# A minibinder against a DUF1499 domain-containing protein

This site asks a binder to cover exposed hydrophobic loops while accommodating the charged and polar groups beside them. The target is a bacterial DUF1499 domain-containing protein, possibly just one domain of it, and the binder is a helical chain of 93 residues. All structures and outcomes here come from computational prediction of the interface, not from measurement.

Target sequence: MPRTLKPCPSSPNCVSSLAEEDSQHRVPPLSWTGDLVQAKGRLRQAVLAAGYATFVVEEDTYWRVEFRSRLFRFVDDVEFLFDPQARRIHIRSASRVGHSDLGVNRKRVEKIRLLFP

Starting binder: SALEKFYRYFGEKLASGEVKEATRGSFYIAVLQYIIELAREGPKSKEALRDARELIKDLQEDDDFFAILENKSPQSKEIRRLYKEALKELKLQ

This is the structural model for those sequences.
Amino acid sequence: MPRTLKPCPSSPNCVSSLAEEDSQHRVPPLSWTGDLVQAKGRLRQAVLAAGYATFVVEEDTYWRVEFRSRLFRFVDDVEFLFDPQARRIHIRSASRVGHSDLGVNRKRVEKIRLLFP
Amino acid sequence: SALEKFYRYFGEKLASGEVKEATRGSFYIAVLQYIIELAREGPKSKEALRDARELIKDLQEDDDFFAILENKSPQSKEIRRLYKEALKELKLQ
Repeated sequence: MPRTLKPCPSSPNCVSSLAEEDSQHRVPPLSWTGDLVQAKGRLRQAVLAAGYATFVVEEDTYWRVEFRSRLFRFVDDVEFLFDPQARRIHIRSASRVGHSDLGVNRKRVEKIRLLFP
Repeated sequence: SALEKFYRYFGEKLASGEVKEATRGSFYIAVLQYIIELAREGPKSKEALRDARELIKDLQEDDDFFAILENKSPQSKEIRRLYKEALKELKLQ
């Protein structure tokens, strides 16, 4: 079955590029130029540079990465859905527990975007 | 380790009800409060000072910490205030 990104719950500890444009959860998708394999290589390096990341699913069109706190036991899930036709990478970053993430998930997406030229 | 001692400190705060819930915000507030307490004991205890310095370094290397400091929520404002106080107590500013 094709992979997809679940909608964000109502809590503010989730951002998604598939959220409605005027949603509090909305972030822009990533985009790339050039070869997809090379773009995936750059994205992988950006993810590893953005924090303590462990790839737990790495498929042709879908990645799931766990970001963990080195100091505490928080786990955030970052999912990527590759759309080669549109040359877009949809992204969802969400905490597993709690209500507020103090902005961590949005900032993580922005950090990955800055590191993924 | 200093972190294991912190988890015991935090567990006692949860058990006493001083901390109501183990959340991202309550962890960062509590670890900074703990660092400040240790730093204030530092003149009388080399171990306390060492632990405080170890924890502040671990916190500064935490990938999420500085993003939390930039957040506008009341908890992030308190975390910023405590961080400034911790640095002052450790003479790291």

On the target, one loop presents Leu71, Phe72 and Phe74, and another presents Asp101 and Leu102. Asp76 and Ser95 lie on strands, and Val104, Lys107 and Arg108 are helical. Each round makes one mutation in the template, the best binder so far, and is judged against it.

## Round 1: D64N

The binder's Asp64, in helix 4, packs on the target's Val104 and forms a salt bridge with Arg108, but also sits near the like charge of Asp76. The D64N variant comes out level with the template in predicted affinity.

Asn64 keeps the Val104 contact and sheds both charge interactions, so the lost attraction and the relieved repulsion may cancel. The template stays.

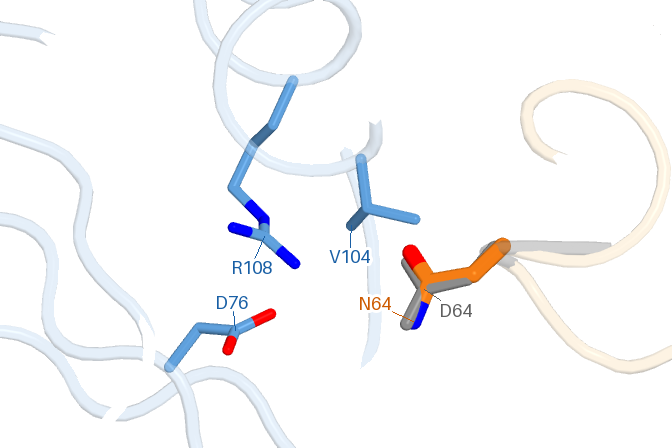
D64N beside the target's Asp76, Val104 and Arg108, with the old side chain gray, the new one orange and target residues blue. Only one of the repeated predictions is pictured each time, with dashes for its possible hydrogen bonds; the text goes by what most predictions agree on, which may be fewer bonds.

## Round 2: L59Y

Leu59, in the binder's helix 3, packs on the target's Leu71. Bearing the L59Y mutation, the binder is predicted to bind less strongly.

Tyr59 still meets Leu71 but finds no new partner. A broad, rigid ring probably fits here less well than a branched aliphatic chain, and leucine is retained.

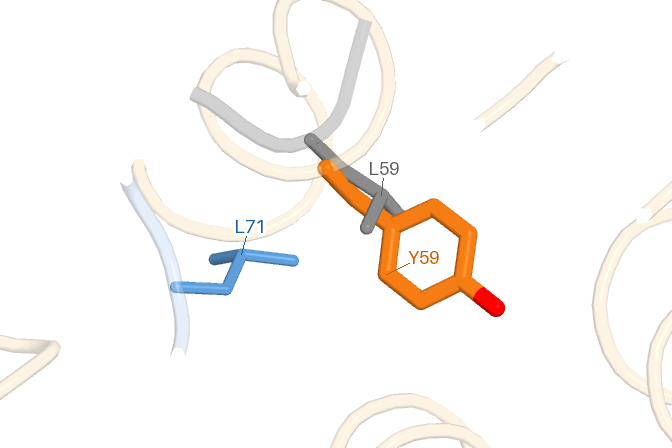
L59Y with the target's Leu71.

## Round 3: L59F

The same binder leucine, lying against the target's Leu71, now becomes phenylalanine. The modeled complex suggests that L59F loosens binding, and it is set aside.

Phe59 keeps the Leu71 contact, and the binder's Tyr7 picks up the target's Arg73. Since both aromatics lose ground, the ring itself is a likelier cause than tyrosine's hydroxyl.

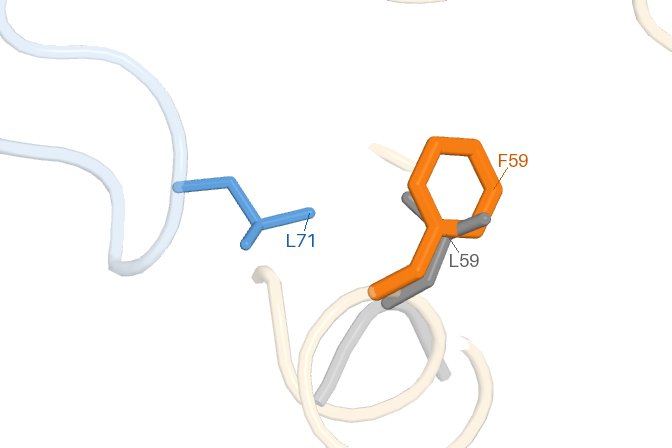
L59F with the target's Leu71.

## Round 4: R24Q

From helix 2, the binder's Arg24 packs on the target's Phe74 and Asp101, forms a salt bridge with Asp76 and hydrogen-bonds to Ser95. It would seem that R24Q leaves predicted affinity far lower.

Gln24 rests on the target's Phe72, Asp101 and Leu102, apparently too short to reach the polar strand residues. The binder's Phe27 also loses Phe74, and its Val31 loses Phe72. New contacts elsewhere, including a salt bridge from binder Asp63 to target Lys111, do not compensate. Arginine stays.

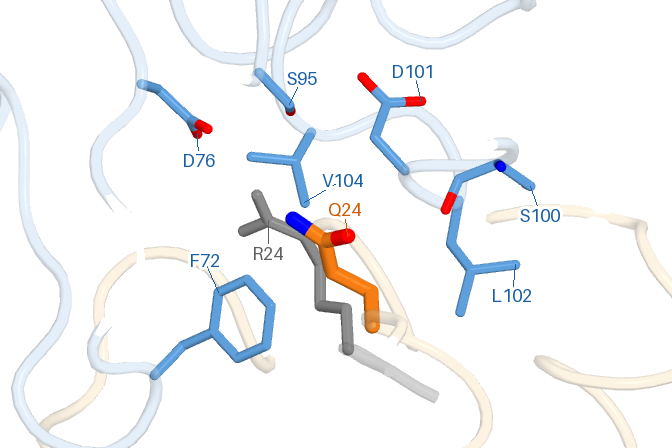
R24Q among the target's Phe72, Asp76, Ser95, Asp101 and Leu102.

## Round 5: Y7L

Tyr7, in the binder's helix 1, hydrogen-bonds to the backbone of the target's Leu71. For Y7L, the computed call is no real difference.

Leu7 makes no steady contact with the target, which suggests that the hydrogen bond adds little, perhaps because water can serve as well. The template is unchanged.

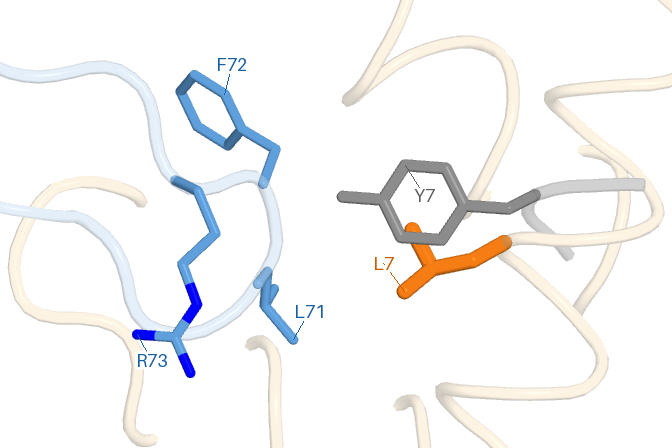
Y7L near the target's Leu71, Phe72 and Arg73.

## Round 6: R24A

Alanine cuts the binder's Arg24 back to a methyl group, removing the chain that reaches the target's Phe74, Asp101, Asp76 and Ser95. The R24A variant shows a loss of predicted affinity and is dropped.

Ala24 touches only the target's Phe72. As with glutamine, binder Phe27 trades Phe74 for Leu71, and binder Val31 leaves Phe72. The long side chain may help seat helix 2, though the contacts do not explain why alanine costs less than glutamine.

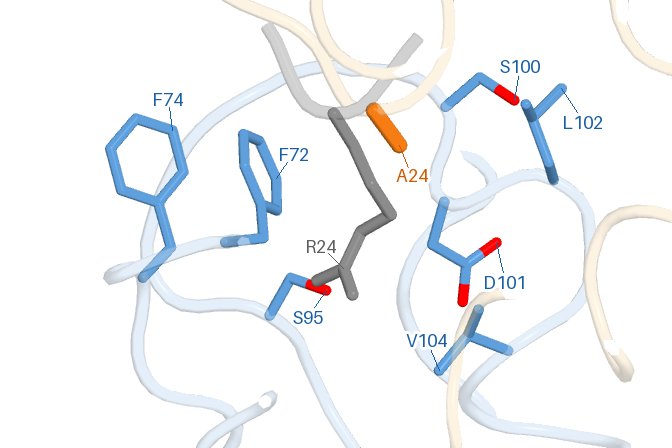
R24A with the target's Phe72, Phe74, Ser95 and Asp101.

## Round 7: R24M

Methionine offers a long, nonpolar chain where the binder's Arg24 packs on the target's Phe74 and Asp101 and bonds to Asp76 and Ser95. With R24M, the binder is expected to hold the target less tightly.

Met24 retains only Asp101. A flexible hydrophobic chain seems insufficient, since it misses Phe74 and cannot donate a hydrogen bond to Asp76. The template keeps arginine.

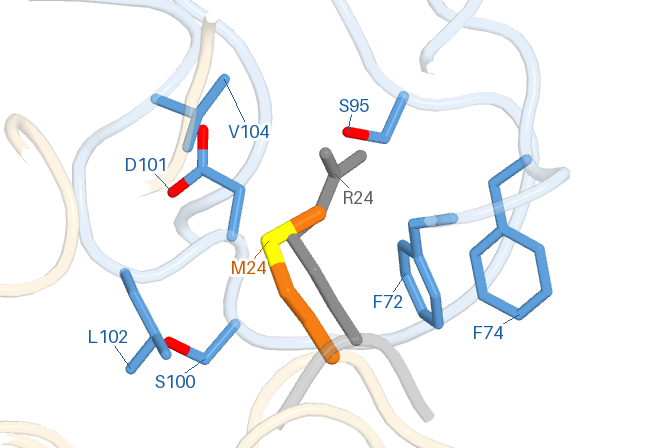
R24M with the target's Phe74, Ser95 and Asp101.

## Round 8: L3F

Leu3, near the start of the binder's helix 1, packs on the target's Leu71. The modeling suggests that L3F greatly weakens binding, so it is not carried forward.

The variant cannot be placed on the target with confidence, leaving no reliable contacts to interpret. Crowding around Leu71 is plausible, but only a guess.

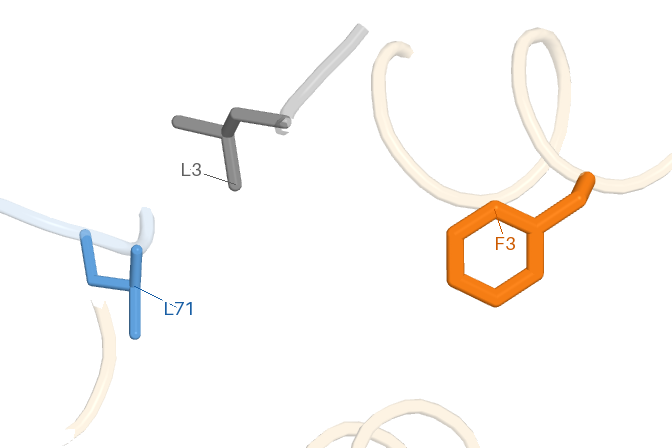
L3F laid onto the template's pose, next to the target's Leu71.

## Round 9: E70Y

In helix 4, the binder's Glu70 lies against the target's Lys107 and forms a salt bridge with it. E70Y appears to leave predicted affinity about where it was.

Tyr70 finds no lasting partner on the target. The ion pair therefore seems to be worth little, as is common for salt bridges exposed to water. The template stands.

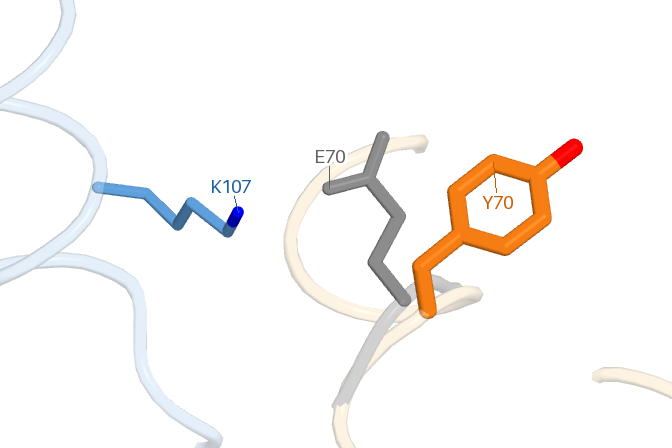
E70Y with the target's Lys107.

## Round 10: R24G

Glycine removes the side chain of the binder's Arg24, which contacts the target's Phe74, Asp101, Asp76 and Ser95. The predicted verdict on R24G is much worse.

Gly24 only grazes the target's Phe74 and Ser100. The loss of both packing and polar bonds is the likely cause, and glycine may also destabilize helix 2. Arg24 remains.

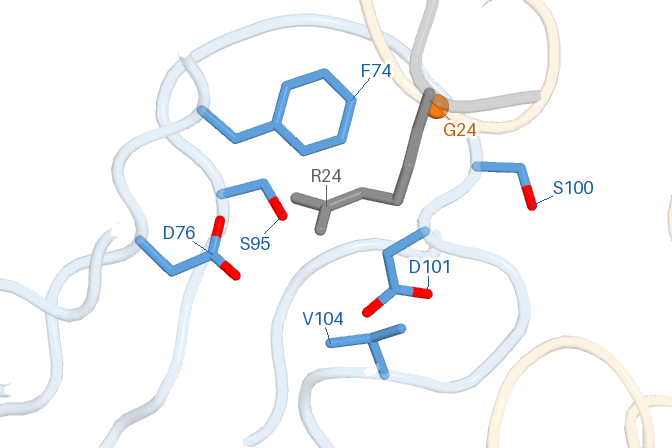
R24G with the target's Phe74, Asp76, Ser95, Ser100 and Asp101.

## Round 11: D62Y

Asp62, in the binder's loop between helices 3 and 4, hydrogen-bonds to the target's Ser69. The D62Y variant falls in predicted affinity and is discarded.

Tyr62 merely brushes Ser69. Farther away, binder Arg24 loses the target's Phe74 and binder Val31 loses Phe72, while binder Tyr7 gains Arg73. A bulky ring in this loop may disturb how the binder sits.

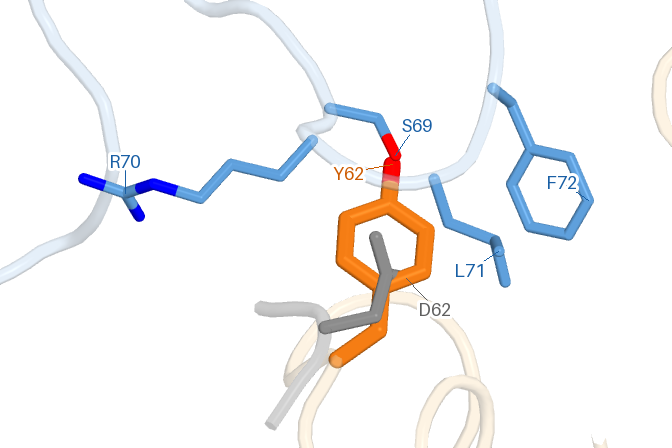
D62Y beside the target's Ser69, Arg70, Leu71 and Phe72.

## Round 12: N71F

The binder's Asn71, in the loop after helix 4, packs on the target's Leu102 and hydrogen-bonds to its backbone. Carrying N71F, the binder is predicted to bind more strongly.

Phe71 gives up the hydrogen bond and lies across the target's Leu102 and Gly103. Glycine leaves the backbone open to a flat ring, and covering this patch probably outweighs the lost bond. The N71F design becomes the template.

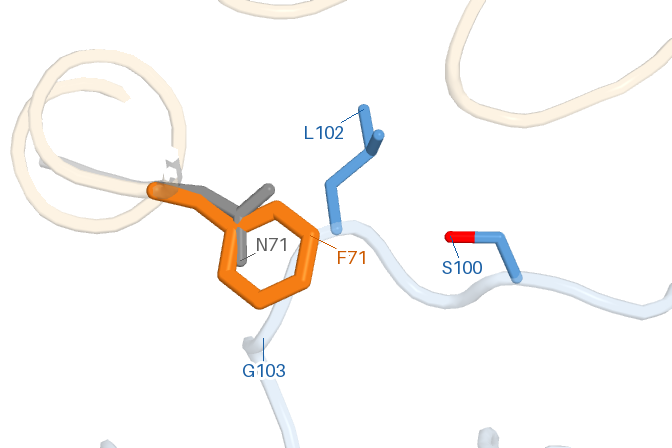
N71F with the target's Ser100, Leu102 and Gly103.

## Round 13: T23D

Thr23, in the loop just before the binder's helix 2, makes only glancing contact with the target's Phe74. The modeled complex points to looser binding with T23D.

Asp23 packs on the target's Gly98 and hydrogen-bonds to the backbone of His99 and Ser100. However, binder Asp64 and Glu70 lose their salt bridges, and binder Arg24 now lies near the like charge of target Arg108. Those bridges seemed dispensable individually, so the cost may lie in a shifted pose or in stripping water from the new carboxylate. Threonine is kept.

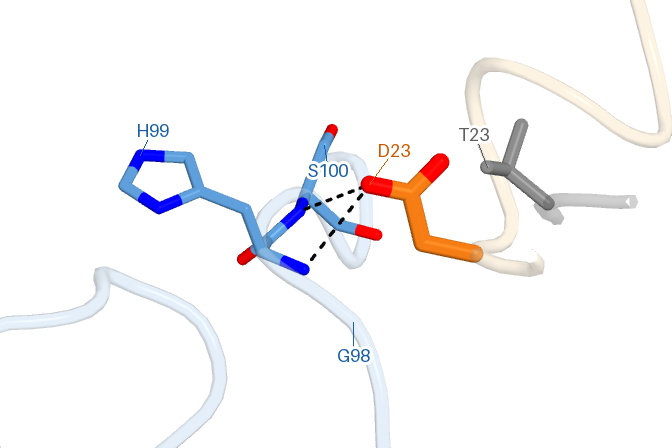
T23D with the target's Gly98, His99 and Ser100.

## Round 14: F27T

Phe27, in the binder's helix 2, packs on the target's Phe72 and Phe74. It would seem that F27T leaves predicted affinity higher.

The smaller Thr27 still touches both rings. Binder Tyr28 now reaches Phe74 too, and binder Asp63 forms a salt bridge with the target's Arg70, while binder Tyr7 loses its backbone hydrogen bond. Removing bulk may let the target's rings settle more closely against the helix. The template now carries both N71F and F27T.

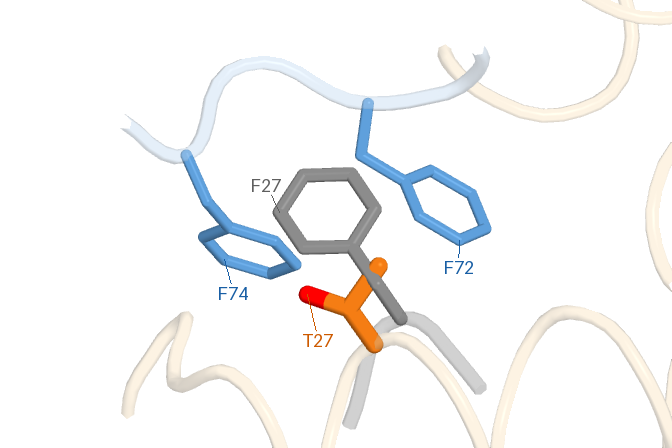
F27T with the target's Phe72 and Phe74.

## Round 15: D62F

In this template, the binder's Asp62 only skims the target's Ser69 and Leu71. For D62F, the computed call is far worse, and the template is unchanged.

Phe62 packs on the target's Arg70, which loses its salt bridge to binder Asp63. With little direct contact for Asp62 to lose, this result and D62Y together suggest that the loop accommodates aromatic bulk poorly.

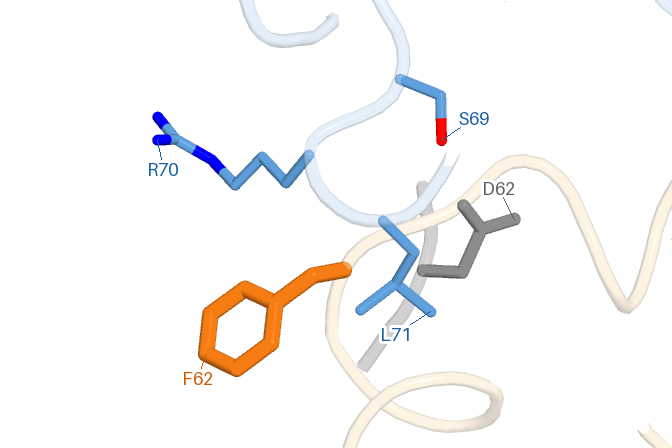
D62F beside the target's Ser69, Arg70 and Leu71.

## Round 16: E70D

The binder's Glu70 pairs with the target's Lys107, and aspartate shortens it by a methylene. The E70D variant matches the template in predicted affinity, within a small margin, and is not adopted.

Asp70 preserves the salt bridge. Taken with E70Y, this suggests a permissive position where neither length nor charge matters much.

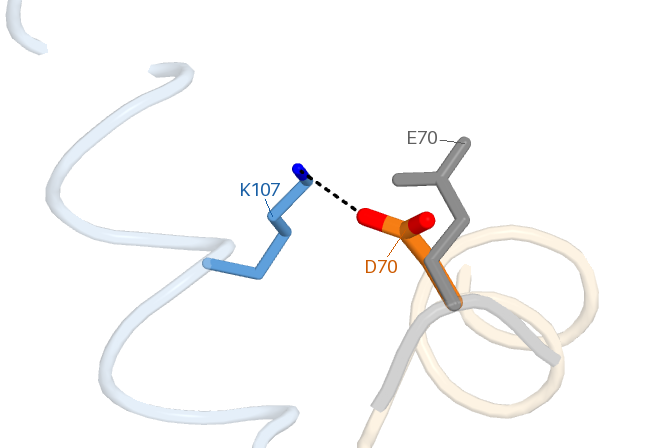
E70D with the target's Lys107.

## Round 17: D58E

Asp58, in the binder's helix 3, packs on the target's Leu71. With D58E, the binder is expected to bind with essentially unchanged strength.

Glu58 makes the same contact, so the added methylene apparently buries little extra surface. Aspartate stays.

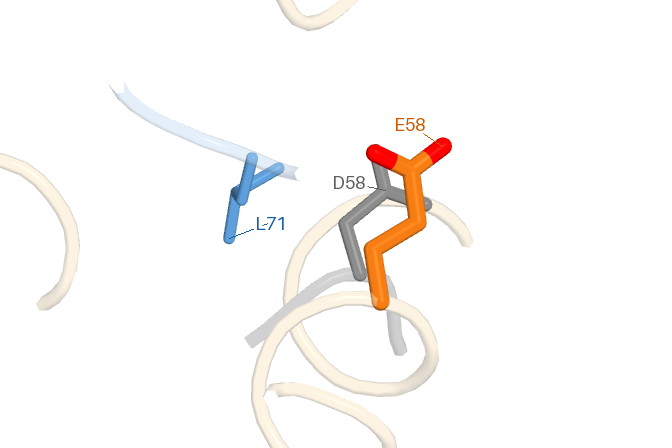
D58E with the target's Leu71.

## Round 18: R24Y

The binder's Arg24 still packs on the target's Phe74 and Asp101 and bonds to Asp76 and Ser95. The modeled complex suggests that R24Y makes little difference to binding.

Tyr24 packs on the target's Phe74, Asp101, Leu102 and Val104 and hydrogen-bonds to Asp76. Elsewhere, binder Asp64 loses both of its charge interactions, and binder Tyr7 bonds to the backbone of target Arg73. Positive charge thus seems optional at position 24, at least in this template. What arginine and tyrosine share is packing on Phe74 and a donor that reaches Asp76. The template keeps Arg24.

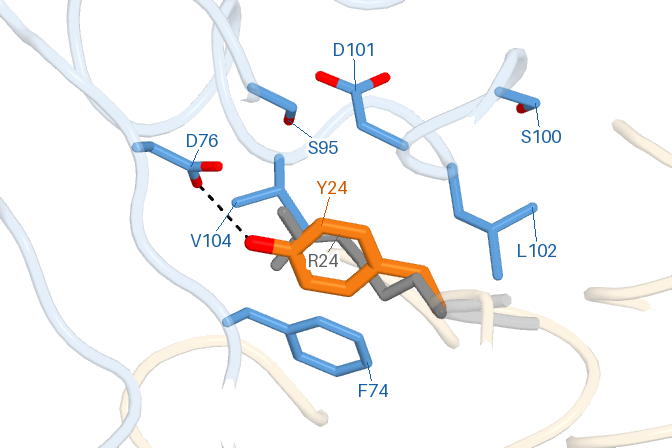
R24Y among the target's Phe74, Asp76, Ser95, Asp101, Leu102 and Val104.

## The resulting design

The best design combines N71F and F27T. Its predicted binding is far better than that of the starting binder, and its interface is modeled with confidence.

Final binder: SALEKFYRYFGEKLASGEVKEATRGSTYIAVLQYIIELAREGPKSKEALRDARELIKDLQEDDDFFAILEFKSPQSKEIRRLYKEALKELKLQ

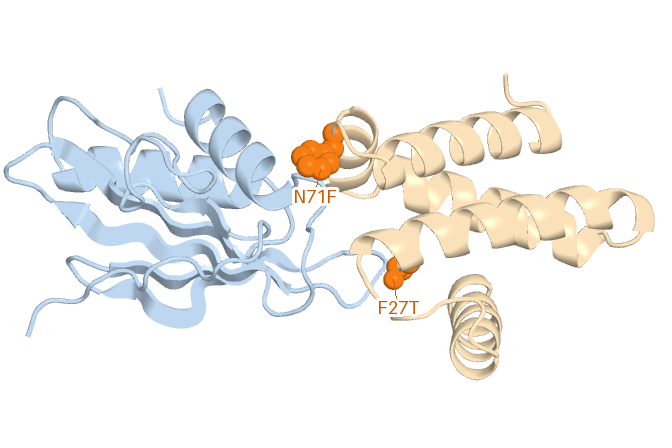
The whole final complex, with the target pale blue, the binder pale orange and the side chains that differ from the start as orange spheres.

## What this target wants from a binder

The predictions favor close-fitting cover for the target's Leu71, Phe72 and Phe74. Against Leu71, they prefer leucine at binder positions 3 and 59 to the aromatics tried. Against the two phenylalanines, they prefer a small threonine at position 27, flanked by Tyr28, Phe6 and Val31, whose individual contributions are untested.

At binder position 24, they favor a large side chain that packs on the target's Phe74 and donates a bond to Asp76, either arginine or tyrosine. At binder position 71, they favor phenylalanine over the target's Leu102 and Gly103, next to the packing supplied by binder Ile68.

Binder positions 7, 58, 64 and 70 tolerate the mutations tried, and their polar contacts appear individually to add little. The predictions argue against aromatic rings at binder positions 3, 59 and 62, aspartate at 23, and glycine, alanine, glutamine or methionine at 24.